Engineer: The target is an ArsD family arsenic metallochaperone from Anaerococcus: MRILYIYEGPINGLDKDEIDRVSGLVDHFTKIGADIRLYNLEENTDKFDDNKIVKRFLDDGGEEVLPIVMVNNEVVITRRYPSESEFYELLFPDSDLDGIDDFGDEACGCGSGGTCSC

The starting antibody Fv, numbered sequentially along each chain, is: VH: EVQLLESGGGLVQPGGSLRLSCAASGFTSSKQEDSWVRQAPGKGLEWVSSIFGSGGSTYYADSVKGRFTISRDNSKNTLYLQMNSLRAEDTAVYYCARKNYDKDSEGYGVVVWGQGTTVTVSS VL: QAVLTQPASLSASPGASASLTCTLRSGINVRYNAFYWYQQKPGSPPQYLLRYHSDSNKQQGSGVPSRFSGSKDASANAGILLISGLQSEDEADYYCMIYEGDDEVFGGGTKLTVL

Analyst: All structures and outcomes here are computed predictions, so real binding may differ.

Engineer: What happens with light Y99N?

Analyst: Light Y99, in CDR-L3, rests against target K31. The substitution is predicted to be severely damaging, and the mutant has no reliable pose. Asparagine is probably too small to replace the ring's support for the long lysine side chain.

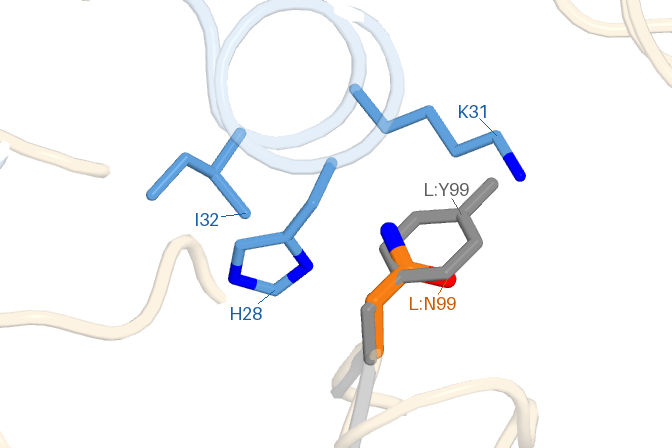
Light Y99N, with the old side chain in gray, the new one in orange, and target H28, K31 and I32 in blue. These views use one predicted model apiece and draw its polar contacts as dashes; a bond that most other predictions lack is treated as absent in the text.

Engineer: And light R51Y?

Analyst: This framework arginine grazes target K31, I32 and G33. Tyrosine is predicted to be advantageous, and this mutant becomes the parent. The ring only brushes target I32 and G33, but heavy K31 and heavy K103 gain hydrogen bonds to the backbone of target I36 and G33 respectively, and heavy D104 forms a salt bridge with target R37. Light N57 stops packing against target G33. The benefit seems indirect, perhaps from better seating of the heavy loops.

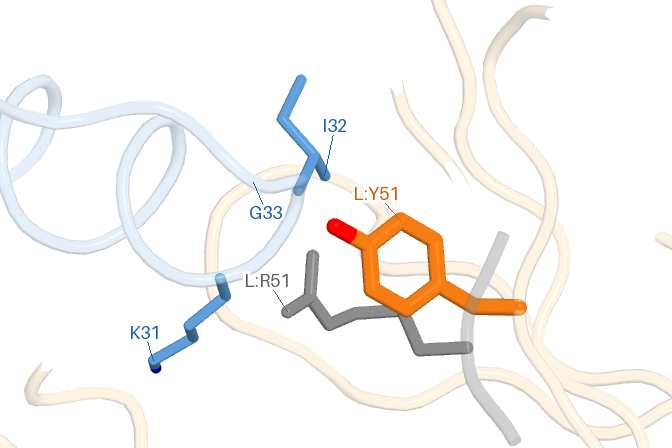
Light R51Y beside target K31, I32 and G33.

Engineer: How does light R31S fare?

Analyst: In the parent, this CDR-L1 arginine forms salt bridges with target D94 and D102 and lies against target L97. Serine is predicted to be tolerated, with no clear change, so the parent stays. It makes no lasting target contact, which suggests that those salt bridges add little, as is common for charge pairs exposed to water.

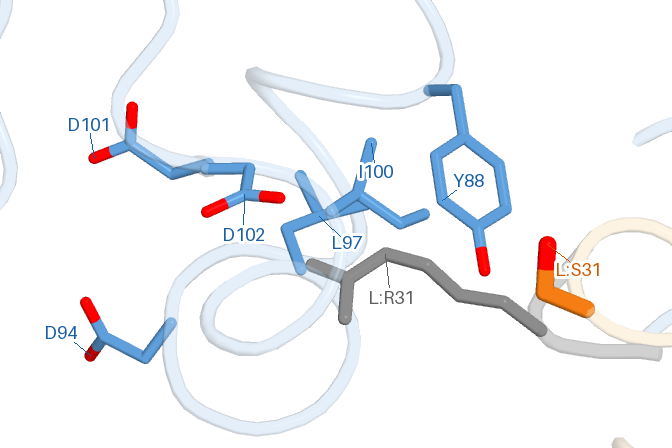
Light R31S with target D94, L97 and D102.

Engineer: What about heavy Y101F + light Y52L + light N57D?

Analyst: Heavy Y101, in CDR-H3, sits against target T30 and K31. In CDR-L2, light Y52 skims target D98, while light N57 touches target M1 and hydrogen bonds to the backbone of target I32. Together the substitutions are predicted to be very damaging, leaving no dependable pose. Aspartate cannot donate a hydrogen bond as asparagine does, which may matter, but the three effects cannot be separated.

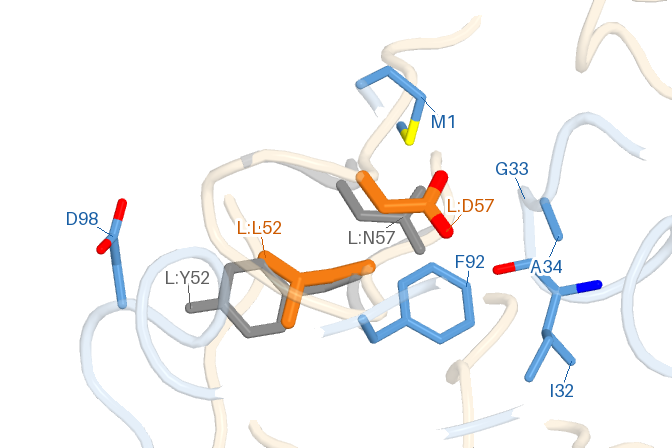
Light N57D and light Y52L with target M1, I32, G33 and D98.

Engineer: And light N29W + light S54N + light D102S?

Analyst: Light N29, in CDR-L1, has no persistent target contact. Light S54, in CDR-L2, bonds to the backbone of target D96 and touches target L97. Light D102, in CDR-L3, bonds to the backbone of target H28 and pairs with target K31, close to target D27. This set is predicted to be strongly damaging, and no trustworthy pose emerges. Disrupted polar contacts at light 54 or 102 are plausible causes, though neither is isolated.

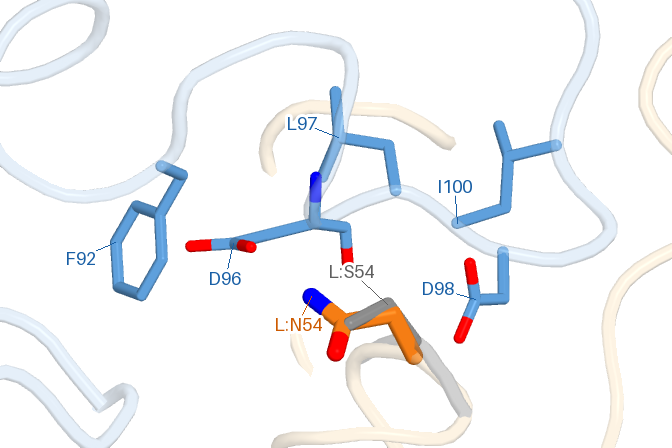
Light S54N near target D96, L97 and D98.

Engineer: What does heavy K103I do?

Analyst: This CDR-H3 lysine hydrogen bonds to the backbone of target G33 and leans on target D35. Isoleucine is predicted to be highly damaging, and the antibody's placement becomes uncertain. A short, branched hydrocarbon probably lacks both the reach and the polar tip that suit a backbone group beside an acid.

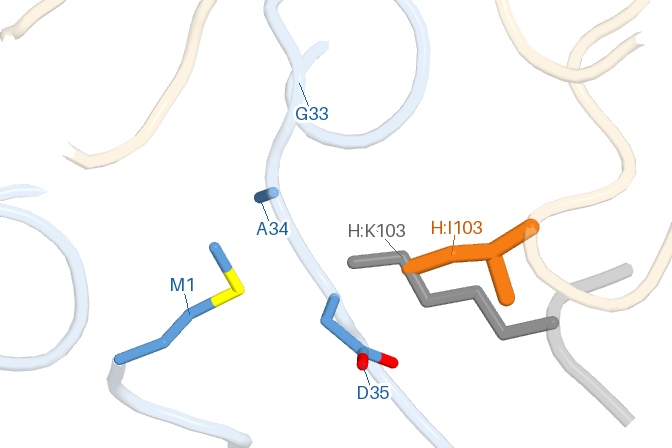
Heavy K103I with target G33, A34 and D35.

Engineer: How about light D102Y?

Analyst: The aspartate engages target H28 and K31 while sitting near the like charge of target D27. Replacing it with tyrosine is predicted to be severely damaging. There is no credible pose to inspect, but a bulky ring may crowd the target helix as well as giving up the salt bridge.

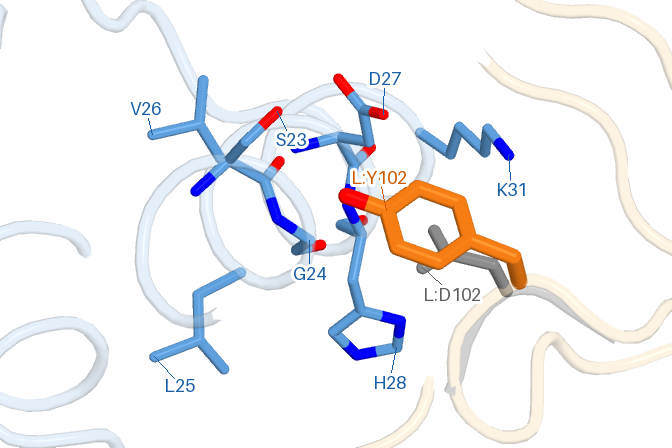
Light D102Y with target G24, D27, H28 and K31.

Engineer: What follows from light D55Y?

Analyst: Light D55, in CDR-L2, has only glancing contact with target D98 and G99. The mutant is predicted to be damaging. Tyrosine finds no stable partner, the pose shifts, and heavy K103 loses its bond to the backbone of target G33. The aspartate may help position its loop, so even a peripheral residue can affect contacts elsewhere.

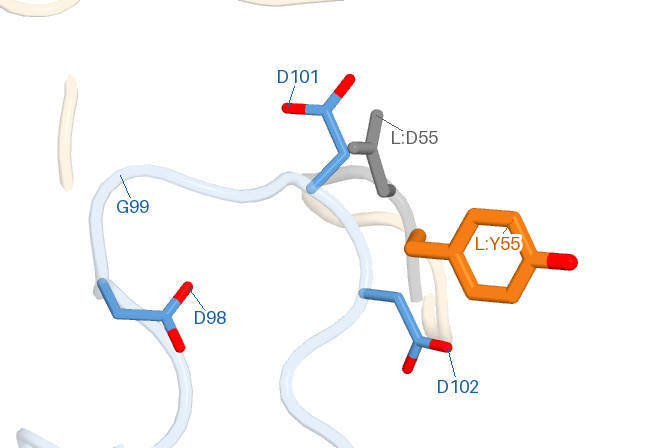
Light D55Y near target D98 and G99.

Engineer: And heavy S57L + heavy Y101D + light S56K?

Analyst: Heavy S57, in CDR-H2, brushes target D27, heavy Y101 covers target T30 and K31, and light S56, in CDR-L2, bonds to the backbone of target D96. The combination is predicted to be very damaging, with no well-defined complex. Losing the ring at heavy 101 is a reasonable suspect, but either serine substitution could contribute.

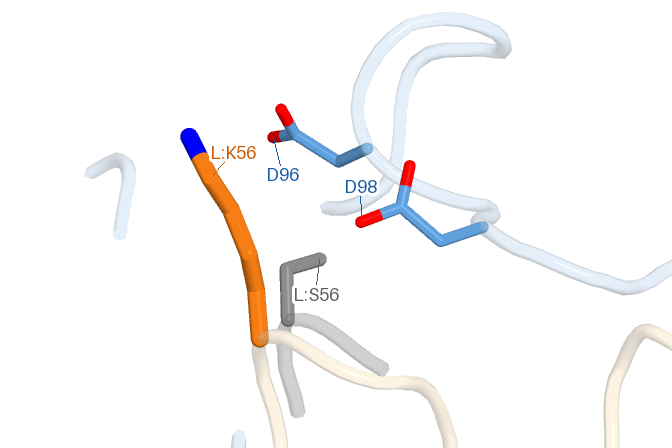
Light S56K with target D96 and D98.

Engineer: What happens with heavy F52E?

Analyst: This CDR-H2 phenylalanine lies across target D27, T30 and K31. Glutamate is predicted to be strongly damaging, and no reliable pose results. It probably sacrifices the ring's packing on the helix while bringing a negative charge toward target D27.

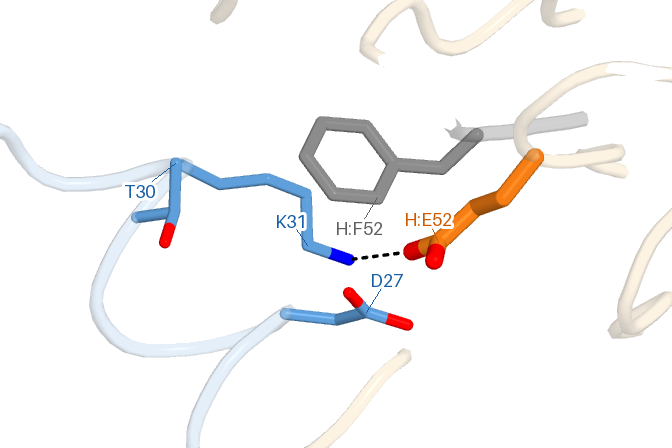
Heavy F52E with target D27, T30 and K31.

Engineer: How does light N57L fare?

Analyst: The parent's asparagine touches target M1 and bonds to the backbone of target I32. Leucine is predicted to be highly damaging, leaving the pose unresolved. Since the two side chains are similar in size, loss of the amide's hydrogen bonding is the likely cause.

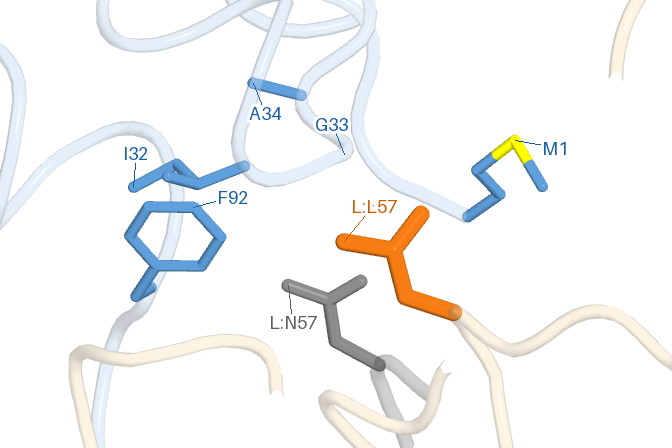
Light N57L with target M1, I32 and G33.

Engineer: What about heavy Y59R?

Analyst: Heavy Y59, in CDR-H2, hydrogen bonds to target D27. This substitution is predicted to be damaging. Despite its complementary charge, arginine holds no steady target contact. The pose moves, adding some light chain packing but breaking the salt bridge to target R37 and the bonds to the backbone of target I32 and I36. Tyrosine's rigid geometry seems more useful here than a positive charge.

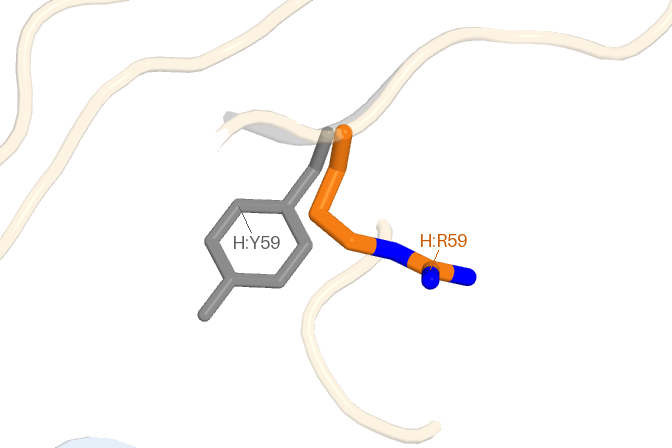
A close-up of heavy Y59R.

Engineer: And light N57W?

Analyst: This again replaces the amide that meets target M1 and the backbone of target I32. Tryptophan is predicted to be severely damaging, with no convincing placement on the target. It can donate a hydrogen bond, but its large ring probably cannot fit where asparagine does.

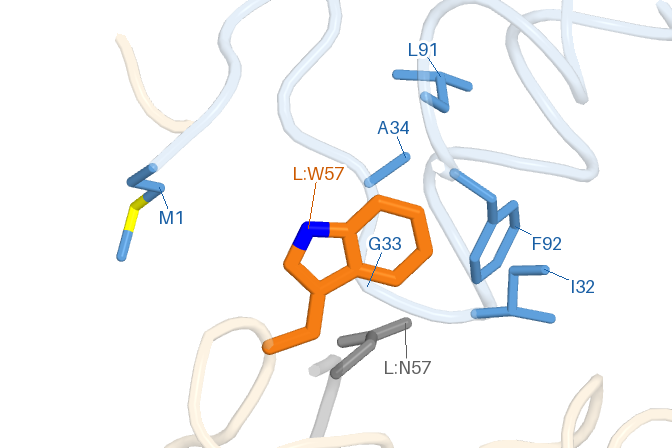
Light N57W with target M1, I32, G33 and F92.

Engineer: What does light D102N do?

Analyst: The aspartate contacts target H28 and forms a salt bridge with target K31, with target D27 nearby. Asparagine is predicted to be advantageous, and it joins light R51Y in the new parent. It keeps the target H28 contacts, hydrogen bonds to target K31 and adds a bond to the backbone of target G24. The neutral amide likely relieves repulsion from target D27 while preserving a compact polar fit that tyrosine cannot offer.

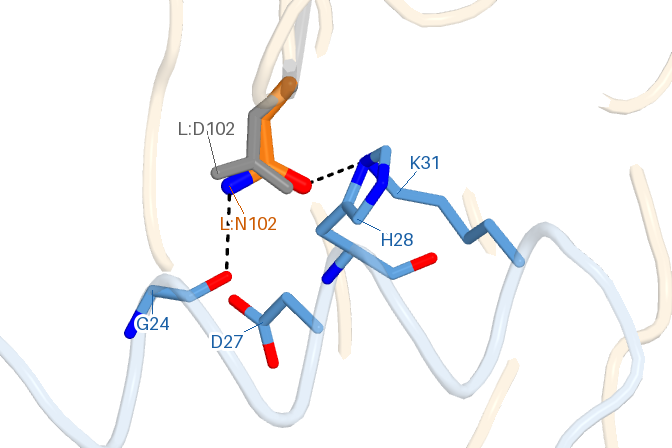
Light D102N with target G24, D27, H28 and K31.

Engineer: How about heavy F52D?

Analyst: In this parent, the ring still spans target D27, T30 and K31. Aspartate is predicted to be damaging. It forms a salt bridge with target K31, and light Y99 gains contact with target I32, but the new acid sits close to target D27. As with glutamate, lost packing and repulsion probably outweigh any attraction to the lysine.

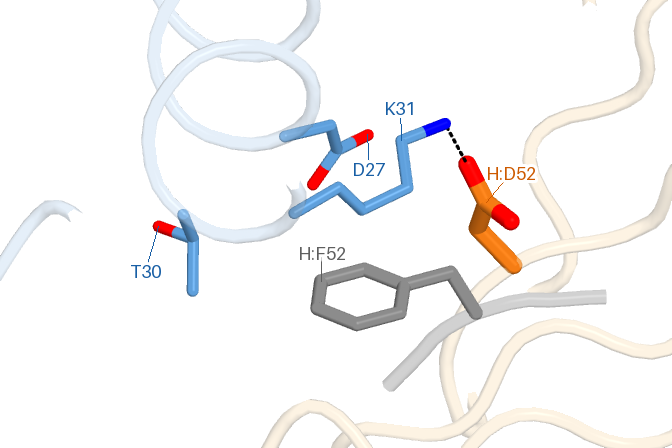
Heavy F52D with target D27, T30 and K31.

Engineer: And heavy Y101F + light Y51R + light H53M?

Analyst: Heavy Y101 now rests on target K31, light Y51 grazes target I32 and G33, and light H53, in CDR-L2, lies against target F92. The trio is predicted to be advantageous and becomes the parent. Heavy F101 covers target T30 and K31, light M53 keeps the target F92 contact, and the restored light R51 skims target K31 through G33. Light N57 moves its backbone bond from target I32 to G33 and packs there too. More hydrophobic packing may help, but no single substitution can take the credit.

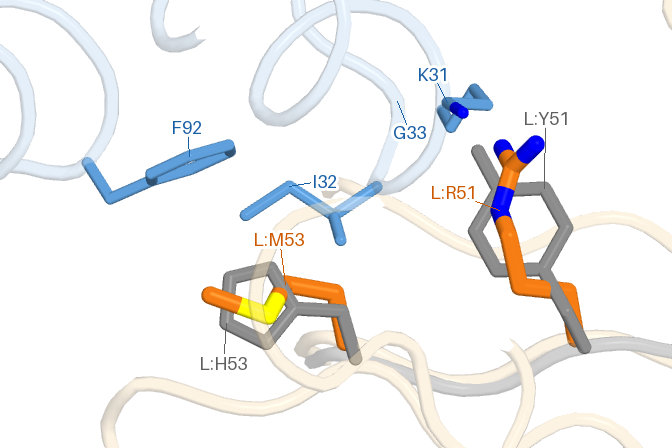
Light H53M and light Y51R with target K31, I32, G33 and F92.

Engineer: Which design ranks highest overall?

Analyst: That last mutant, which is predicted to be far better than the start. It carries heavy Y101F + light H53M + light D102N. Light 51 is arginine again, yet the heavy chain bonds that appeared with tyrosine remain, so they do not seem to require it here.

Its sequence is: VH: EVQLLESGGGLVQPGGSLRLSCAASGFTSSKQEDSWVRQAPGKGLEWVSSIFGSGGSTYYADSVKGRFTISRDNSKNTLYLQMNSLRAEDTAVYYCARKNFDKDSEGYGVVVWGQGTTVTVSS VL: QAVLTQPASLSASPGASASLTCTLRSGINVRYNAFYWYQQKPGSPPQYLLRYMSDSNKQQGSGVPSRFSGSKDASANAGILLISGLQSEDEADYYCMIYEGNDEVFGGGTKLTVL

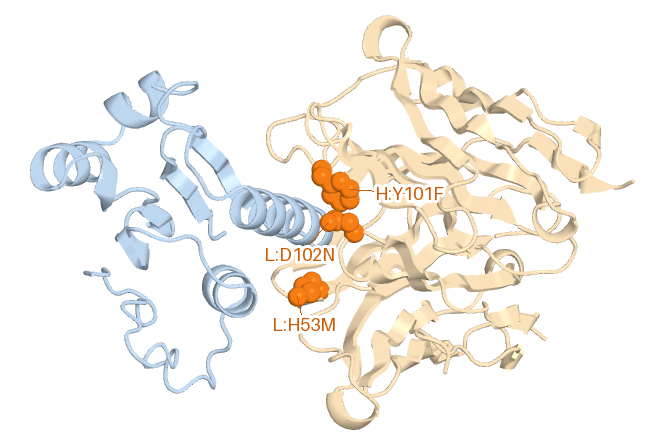
The whole final complex, with the target pale blue, the binder pale orange and the side chains that differ from the start as orange spheres.

Engineer: What does this target want from a binder?

Analyst: The predictions favor aromatic rings around target K31, at heavy 52, heavy 101 and light 99, with heavy E33 supplying a salt bridge. On the same helix, they favor tyrosine at heavy 59 for target D27 and a small neutral amide at light 102. The backbone around target G33 suits lysine at heavy 103 and asparagine at light 57, while heavy D104 pairs with target R37. Methionine at light 53 is compatible with target F92, though its own contribution is unknown, and the charge at light 31 appears dispensable.

The predictions argue against acids at heavy 52, arginine at heavy 59, and trading the ring at light 99 for a small amide. They also disfavor hydrophobic or bulky replacements for the polar residues at heavy 103 and light 55, 57 and 102.